# A nanobody against a Bacteroides TerB family protein

The target is a TerB family tellurite resistance protein from Bacteroides, possibly a single domain of it. The binding site lies mostly on helices, where acidic residues and asparagines mix with hydrophobic side chains.

Target sequence: MATDYSRLMNIINSEKERSRRMMSSLRVEDKIAILQLVCQLRLSADGSMVEERDNCVVDYVLKELGYDTNSDSGAIAGNILWNQATEANPFKAFQIVSELNRDVKNEVRVILLQICKMGGNFMNRVNIAQQIFQRTNIEYYPL

Starting nanobody: EVQLVESGGGLVQAGGSLRLSCVASGIDVGKYIFAWYRQPPGNERDWVATILAFKKTYADSVKGRFTVSRDNAKNTLYLQMNSLEPEDTATYYCWDRINKIWGQGTLVTVSS

Co-folded model of the target and the binder:
């Protein structure tokens, strides 16, 4: 029983590591485009506790893209990328992501749907995510 | 041109609280990396806290007592200092990590 659980967890962790390696190897402009999609899934207009959730989302995505935001250099690089993403053209971001390979697009879908689950307003966020999937030709599967 | 102006320093009794401000011009405090440093009398500047667009970090010596924040409408950074101790006596500086710009500093004196 514990051995079966450990084997399942090893498989899950191996797939996560493979996905993170794939995403980390993307070009900087691809990462900026993906982060721009995250900007569109905005988590809040409320303020206090909501700001902390927004920070957790951005930190999560930057780590999935290969930035060790706990280190000084990774935090600086991640901050620069995030600033560029907030200023990026959303239609150019749709075009860039739509041209990514299928495995990368599948991981983008997983990331964006995970973000939808990370706070309140789930249905509103799913609606925004569906528009993103349509514009980027990402197949949408309900979780 | 980027400028940073600190204020809010002064004399405070141990256990007290003080809020420092750093008004920025020429840069958007909501988007860039800023830090608070302090220089105790006769010592080097020590890192206190950093605020990024997506993260806040603190030196162990101030964690739980100090809080960094920003007000984007006023383009201002804050350092809320609670439970102050005499060892917190220093000149406090805000720092723009990207442009390498220091403010002029504001003196905080914590009396016993």
């Amino acid at each position: 029983m514990a051995t079966d659980y450990s084997r399942l967890m090893n498989i899950i962790n191996s797939e996560k590591e493979r996905s993170r390696r794939m995403m980390s190897s993307l070009r900087v402009e691809d990462k900026i485009a993906i982060l721009q999609l995250v900007c569109q899934l905005r988590l809040s207009a409320d303020g206090s506790m909501v700001e902390e959730r927004d920070n957790c989302v951005v930190d999560y995505v930057l780590k999935e893209l290969g930035y060790d935001t706990n280190s000084d250099s990774g935090a600086i690089a991640g901050n620069i990328l995030w600033n560029q993403a907030t200023e990026a053209n959303p239609f150019k971001a749709f075009q860039i992501v739509s041209e990514l390979n299928r495995d990368v697009k599948n991981e983008v879908r997983v990331i964006l749907l995970q973000i939808c689950k990370m706070g309140g307003n789930f249905m509103n966020r799913v609606n925004i995510a569906q528009q993103i999937f349509q514009r980027t030709n990402i197949e949408y599967y309900p979780l | 041109e980027v400028q940073l102006v600190e204020s809010g320093g002064g004399l405070v009794q141990a256990g007290g609280s003080l809020r420092l401000s750093c008004v920025a011009s020429g840069i958007d405090v909501g988007k860039y990396i800023f830090a608070w440093y302090r220089q105790p009398p006769g010592n080097e500047r020590d890192w206190v806290a950093t605020i990024l667009a997506f993260k806040k970090t603190y030196a162990d010596s101030v964690k739980g007592r100090f809080t960094v924040s920003r007000d984007n409408a006023k383009n201002t950074l804050y350092l809320q200092m609670n439970s102050l101790e005499p060892e917190d006596t220093a000149t406090y500086y805000c720092w723009d990590r990207i442009n390498k710009i220091w403010g002029q500093g504001t003196l905080v004196t914590v009396s016993s």

Residues are numbered sequentially along each chain, without an antibody numbering scheme. All structures and effects on binding came from a structure prediction model's assessment of the interface, and none was measured.

Initially, the binder's CDR1 lay against target Ile76, Asn79, Asn83 and Glu87. CDR2 stretched from there toward target Val58 and Leu62, while CDR3 reached target Asp72. Each candidate was built on the running best, at first the starting nanobody.

## The hydrophobic contacts

The first candidate changed Ile33 to Leu and Phe54 to Val. Per the model, binding moved downward, and the edits were dropped. Ile33 had rested on target Ile76 and Asn79, and Phe54 had covered a patch including target Val58, Asp59, Leu62 and Thr69. Valine may have been too short for that patch, but the variant could not be placed reliably, so its contacts were unknown.

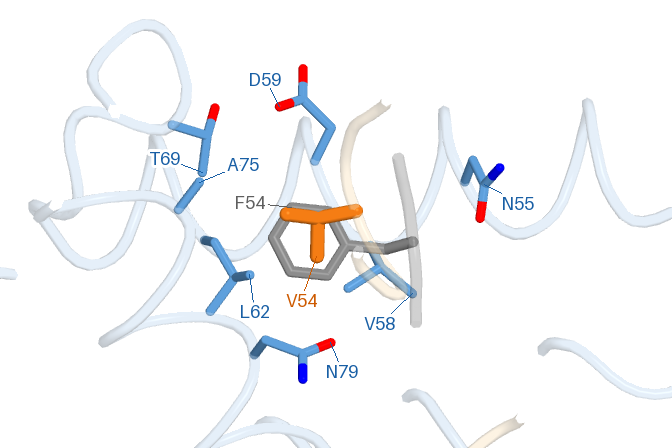
Phe54 to Val near target Val58, Leu62 and Thr69, with the old side chain gray, the new one orange and target residues blue. Here and below, any dashes link polar atoms that lie close in one sampled model; only those that persist from model to model count as bonds in the text.

For predicted binding, changing Ile33 to Glu and Phe54 to Gly was harmful, and this pair was also discarded. Again no dependable pose emerged. Placing a charge beside target Ile76 and removing the aromatic ring could each have cost hydrophobic contact.

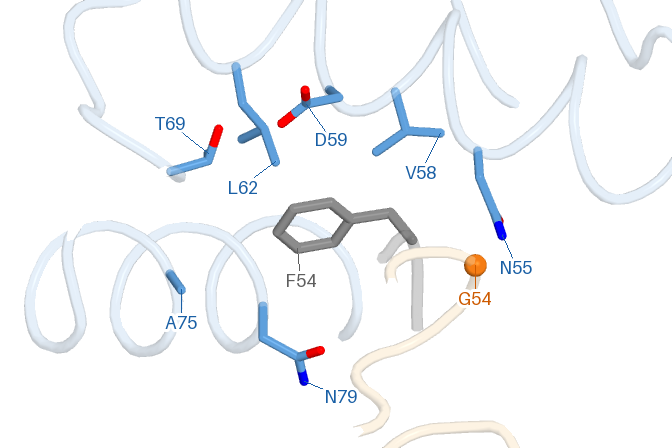
Phe54 to Gly, laid onto the earlier pose, near target Val58, Leu62 and Thr69.

With Leu52 to Phe and Arg97 to His, the modelled hold on the target was about the same, so the starting design stayed. Phe52 touched target Ala75 and Asn79, as leucine had. His97 kept the contact with target Ile76 but lost the salt bridge to Asp72, which suggested that this bridge was dispensable here or that its loss was offset.

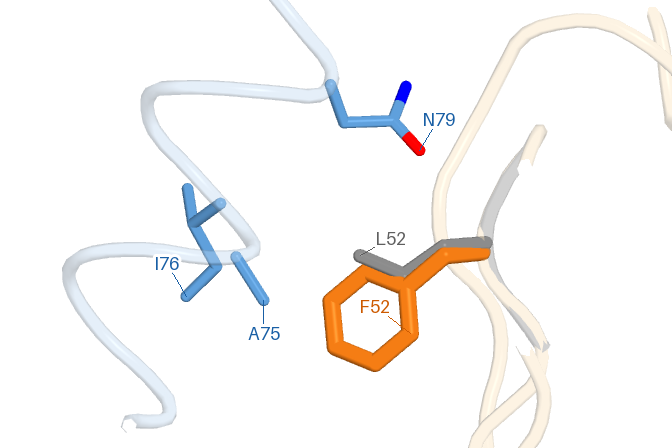
Leu52 to Phe beside target Ala75, Ile76 and Asn79.

After Tyr32 to His and Phe54 to Tyr, predicted binding rose, and this candidate became the running best. Tyr54 still lay against target Val58 and Leu62, but left Thr69, Gly78 and Asn79, reached Trp82 and hydrogen-bonded to Asp59. Tyrosine plausibly suited a greasy patch bordered by a carboxylate, offering a ring for one and a hydroxyl for the other. Binder Lys55 and Lys56 also met target Asn55. His32 only grazed target Asn79, though its contribution could not be separated.

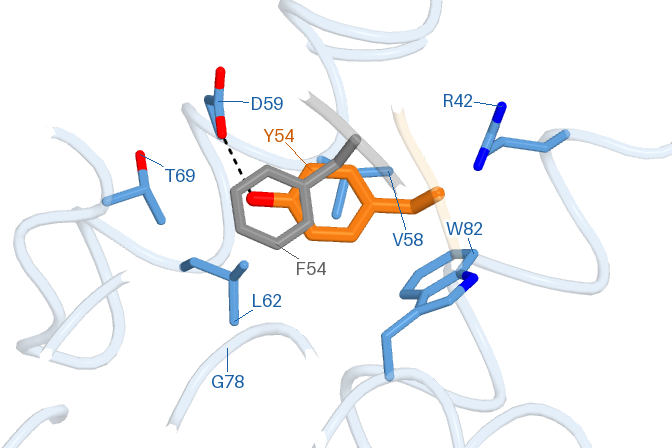
Phe54 to Tyr among target Val58, Asp59, Leu62 and Trp82.

## The acidic edges

Changing His32 to Lys and Lys56 to Met was computed to harm binding, and neither edit was kept. Lys56 had lain against target Glu51, with its backbone bonded to Asn55. Methionine removed a positive charge near that acid, but without a trustworthy pose the cause remained open.

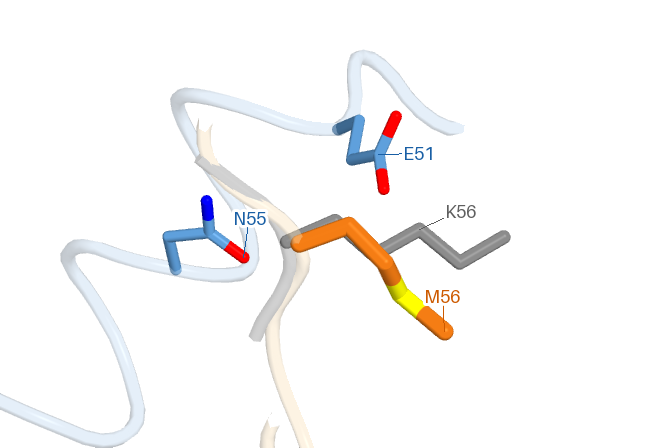
Lys56 to Met, laid onto the earlier pose, near target Glu51 and Asn55.

With Gly30 to Lys and Ile98 to Asn, the predicted hold tightened, and both edits were carried forward. Gly30 had merely brushed target Asn83, whereas Lys30 bonded to it through the backbone and formed a salt bridge with Glu87. Asn98 settled against target Ile76, where isoleucine had made no lasting contact. Either edit could have helped, since both ends of the site gained contacts.

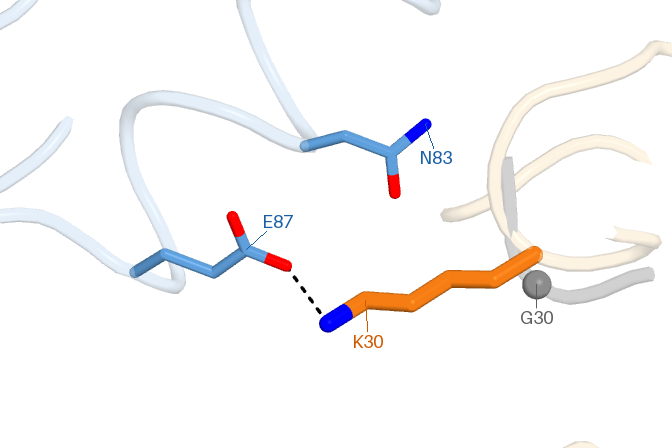
Gly30 to Lys beside target Asn83 and Glu87.

The next candidate changed Tyr54 to Phe and Arg97 to Ser. Modelled binding fell far below the running best, which was retained. Phe54 kept the hydrophobic contacts but could not hydrogen-bond to target Asp59. Ser97 lost touch with the target, and the salt bridges from binder Arg97 and Lys100 to target Asp72 both vanished. Polar interactions with two acids were thus lost together, which probably explained the size of the drop.

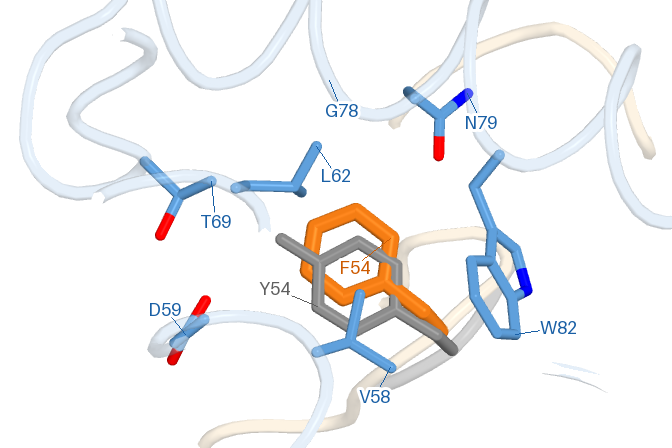
Tyr54 to Phe among target Val58, Asp59, Leu62 and Trp82.

## Around the target's Asn79 and Asn83

For predicted binding, Lys31 to Asp with Ala53 to Ser was beneficial, giving a new running best. Ser53 kept alanine's backbone hydrogen bond to target Asn79 and added side-chain bonds to Asn79 and Asn83. A small hydroxyl group suits such amides because it can both donate and accept hydrogen bonds. Asp31 preserved the backbone bond to target Asn79 that lysine had made, so serine offered the more visible explanation, although it was not tested alone.

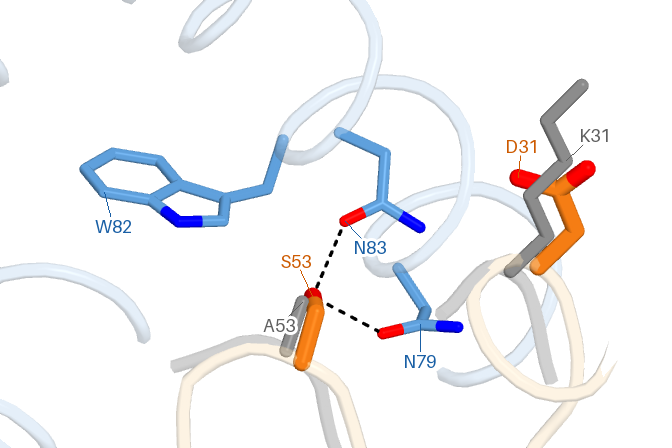
Ala53 to Ser and Lys31 to Asp near target Asn79, Trp82 and Asn83.

With Ser53 to Thr and Lys55 to Met, the computed hold loosened sharply, and the edits were rejected. Thr53 bonded to target Asn79 but no longer to Asn83. Met55 stayed against target Asn55 but could not replace the salt bridge that Lys55 by now made with Asp59. Binder Asp31 and Tyr54 also lost their hydrogen bonds to the target, suggesting a disturbance across both loops.

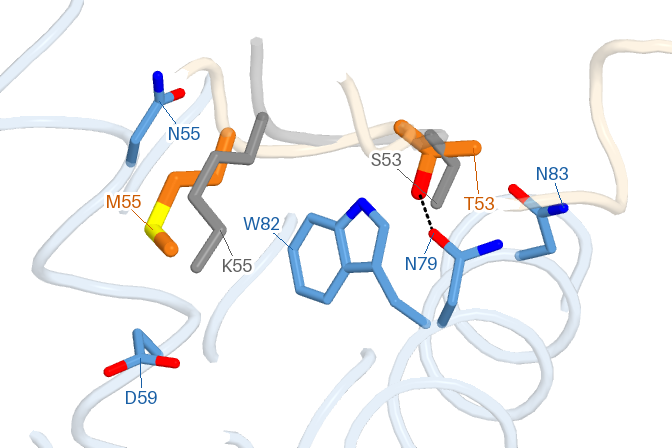
Ser53 to Thr and Lys55 to Met near target Asn55, Asp59, Asn79 and Asn83.

Per the model, Val29 to Ile with Phe34 to Leu moved binding neither up nor down, and the running best stood. Neither position made sustained contact with the target before or after, which probably explained the tolerance.

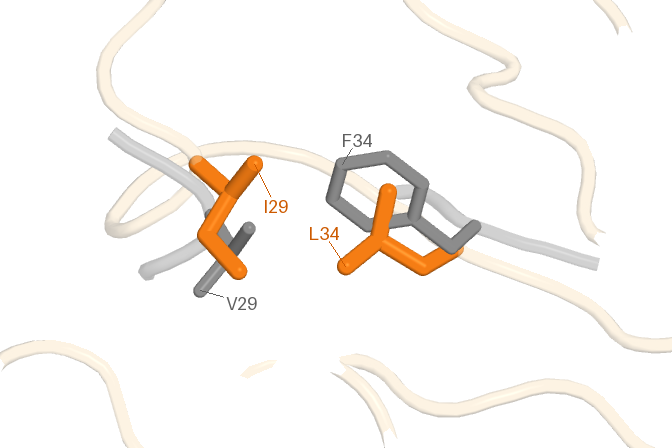
Val29 to Ile and Phe34 to Leu, with no target residue close enough to be drawn.

Pairing Phe34 to Leu with Thr57 to Glu was inconsequential for predicted binding, and the pair was not adopted. Both positions stayed clear of the target. Binder Ser53 exchanged its bond to target Asn83 for one to the backbone of Asn79, so the Asn83 bond appeared replaceable.

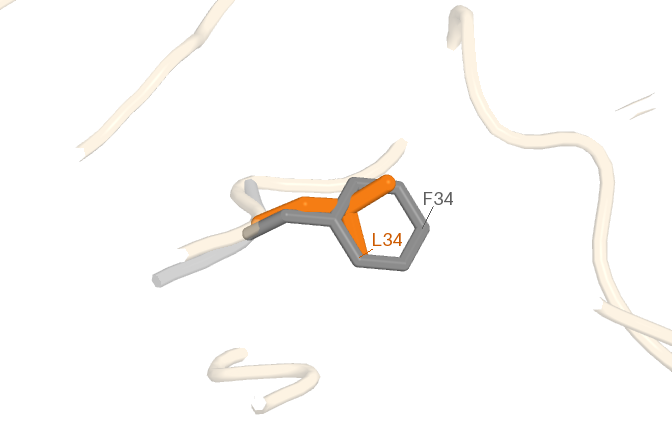
Phe34 to Leu, with no target residue close enough to be drawn.

With Ile33 to Val and Ser53 to Ile, the modelled hold weakened greatly, leaving the running best in place. The shorter Val33 retained target Ile76 and Asn79 but lost Ala75. Ile53 pressed against target Asn79, Trp82 and Asn83 without serine's side-chain hydrogen bonds, and binder Lys30 lost its backbone bond to Asn83. Added nonpolar contact seemed a poor exchange in this polar spot.

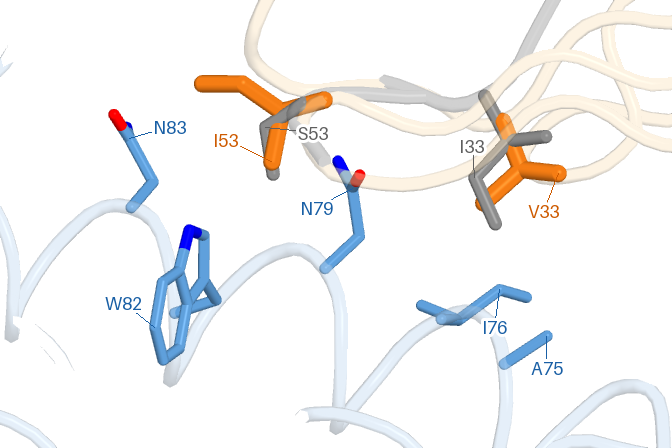
Ser53 to Ile and Ile33 to Val near target Ala75, Ile76, Asn79 and Asn83.

## The aromatic patch and the flanking loop positions

After Tyr54 to Phe and Asn98 to Leu, predicted binding dropped steeply, and the candidate was set aside. Leu98 touched target Ile76, as asparagine had. Phe54 spread onto target Thr69, Gly78 and Asn79 but lost the bond to Asp59. Both returns to phenylalanine had now fared badly, supporting a role for the hydroxyl, although both also lost the bridge from binder Lys100 to target Asp72.

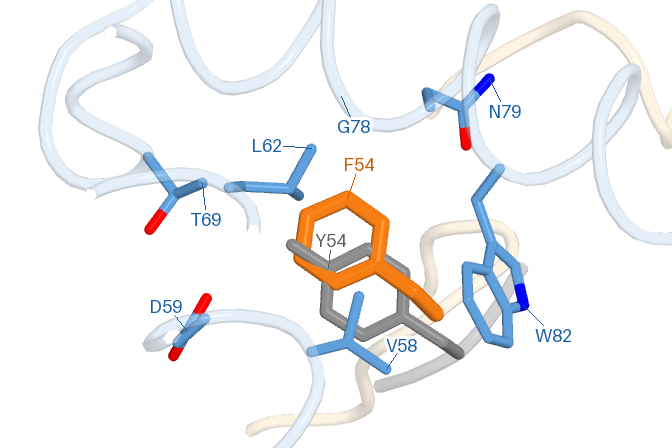
Tyr54 to Phe among target Val58, Asp59, Leu62, Thr69 and Trp82.

Changing Val29 to Ile and Lys56 to Thr made no appreciable difference to computed binding, so neither edit was retained. Position 29 remained out of contact, and Thr56 only skimmed target Asn55, as lysine did in the running best. A charge at position 56 therefore seemed unnecessary.

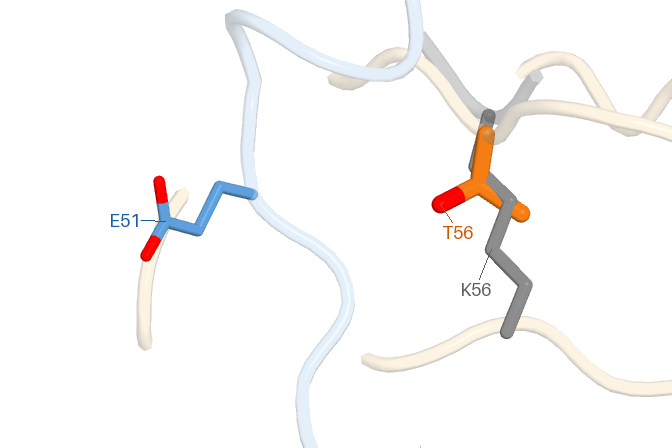
Lys56 to Thr near target Glu51.

With Ser53 to Arg and Tyr54 to Leu, the predicted hold became far looser, and the edits were discarded. The model found no convincing placement for this variant. Arginine may have been too bulky for serine's place by target Asn79 and Asn83, while leucine lacked both the ring and the hydroxyl that had served Trp82 and Asp59.

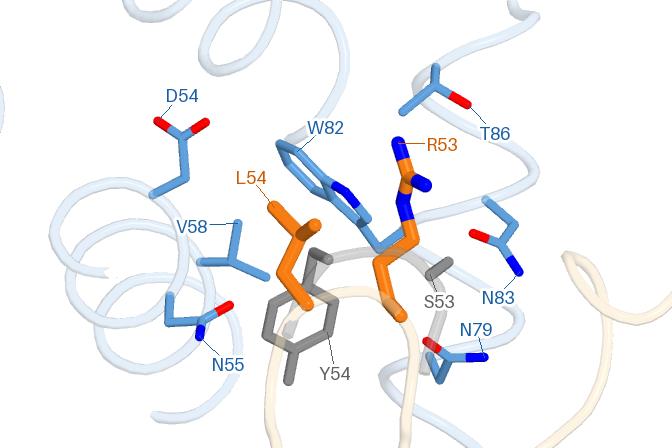
Tyr54 to Leu and Ser53 to Arg near target Val58, Asn79, Trp82 and Asn83.

Per the model, His32 to Tyr with Lys56 to Thr sent binding sharply downward, and the running best was kept. The contacts did not explain this: both positions still only grazed the target, and binder Ser53 made the same bond exchange that had earlier been harmless. Because Thr56 had been tolerated alongside Ile29, suspicion fell on Tyr32. Histidine may therefore have contributed when it first arrived with Tyr54.

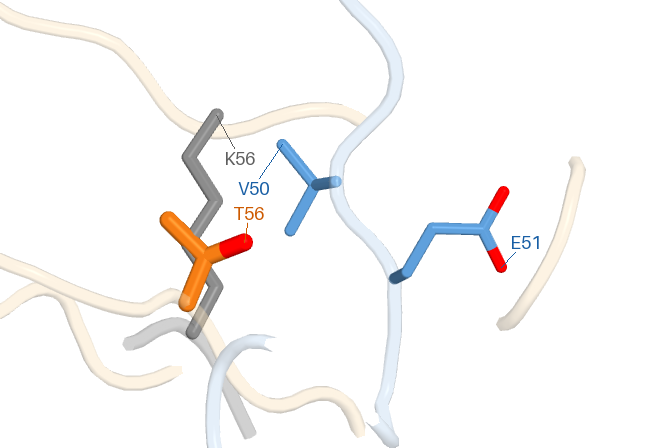
Lys56 to Thr near target Val50 and Glu51.

For modelled binding, Asp31 to Asn with Ile33 to Met was harmful, and the pair was not kept. Asn31 bonded to target Asn83 but gave up the backbone bond to Asn79. Met33 touched only target Ala75, losing Ile76 and Asn79, and binder Lys100 lost its bridge to Asp72. The flexible methionine may have fitted this surface less snugly than isoleucine.

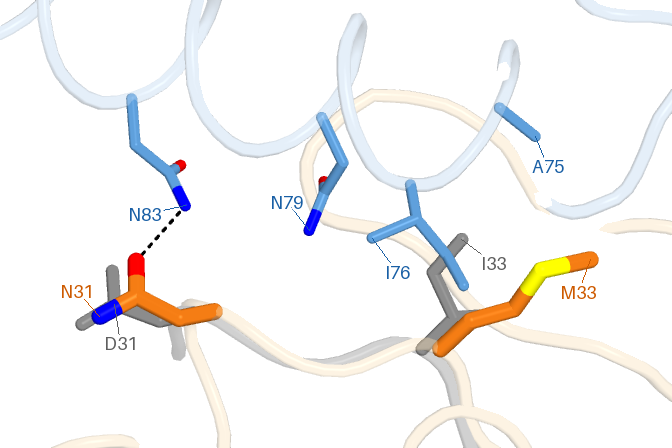
Ile33 to Met and Asp31 to Asn near target Ala75, Ile76, Asn79 and Asn83.

## The whole interface

The best design overall carried Gly30 to Lys, Lys31 to Asp, Tyr32 to His, Ala53 to Ser, Phe54 to Tyr and Ile98 to Asn. Its predicted binding was far better than that of the starting nanobody, although confidence in the modelled interface was only moderate.

Final nanobody: EVQLVESGGGLVQAGGSLRLSCVASGIDVKDHIFAWYRQPPGNERDWVATILSYKKTYADSVKGRFTVSRDNAKNTLYLQMNSLEPEDTATYYCWDRNNKIWGQGTLVTVSS

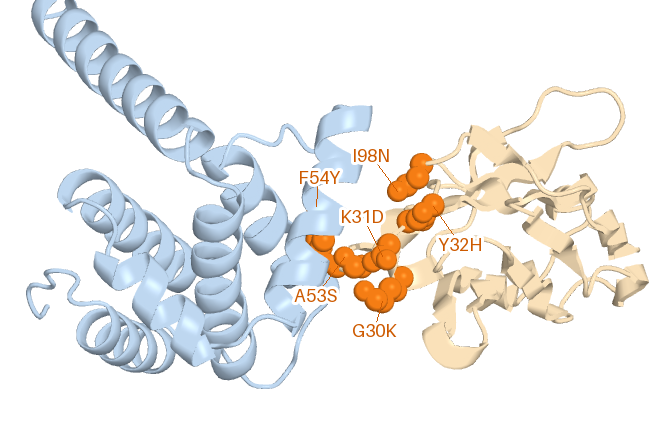
The final complex, with the target pale blue, the binder pale orange and side chains that differ from the start as orange spheres.

The predictions favored hydrophobic contacts secured by polar bonds. At binder position 54, they favored tyrosine, covering target Val58, Leu62 and Trp82 while bonding to Asp59. Position 53 suited a small serine by target Asn79 and Asn83, and position 33 suited isoleucine across Ala75, Ile76 and Asn79. Positive side chains met the target's acids: Lys30 at Glu87, Lys55 at Asp59, and Arg97 and Lys100 at Asp72. Binder Asp31 bonded through its backbone to target Asn79, Asn98 lay against target Ile76, and histidine seemed preferable at position 32 despite little contact.

Since edits came in pairs, these preferences remained inferences. The predictions argued against enlarging Ser53, removing the ring or hydroxyl of Tyr54, replacing Ile33 or His32, and losing several bonds to the target's acids at once. Binder positions 29, 34 and 57, which lay off the interface, tolerated the edits tried but offered no predicted gain.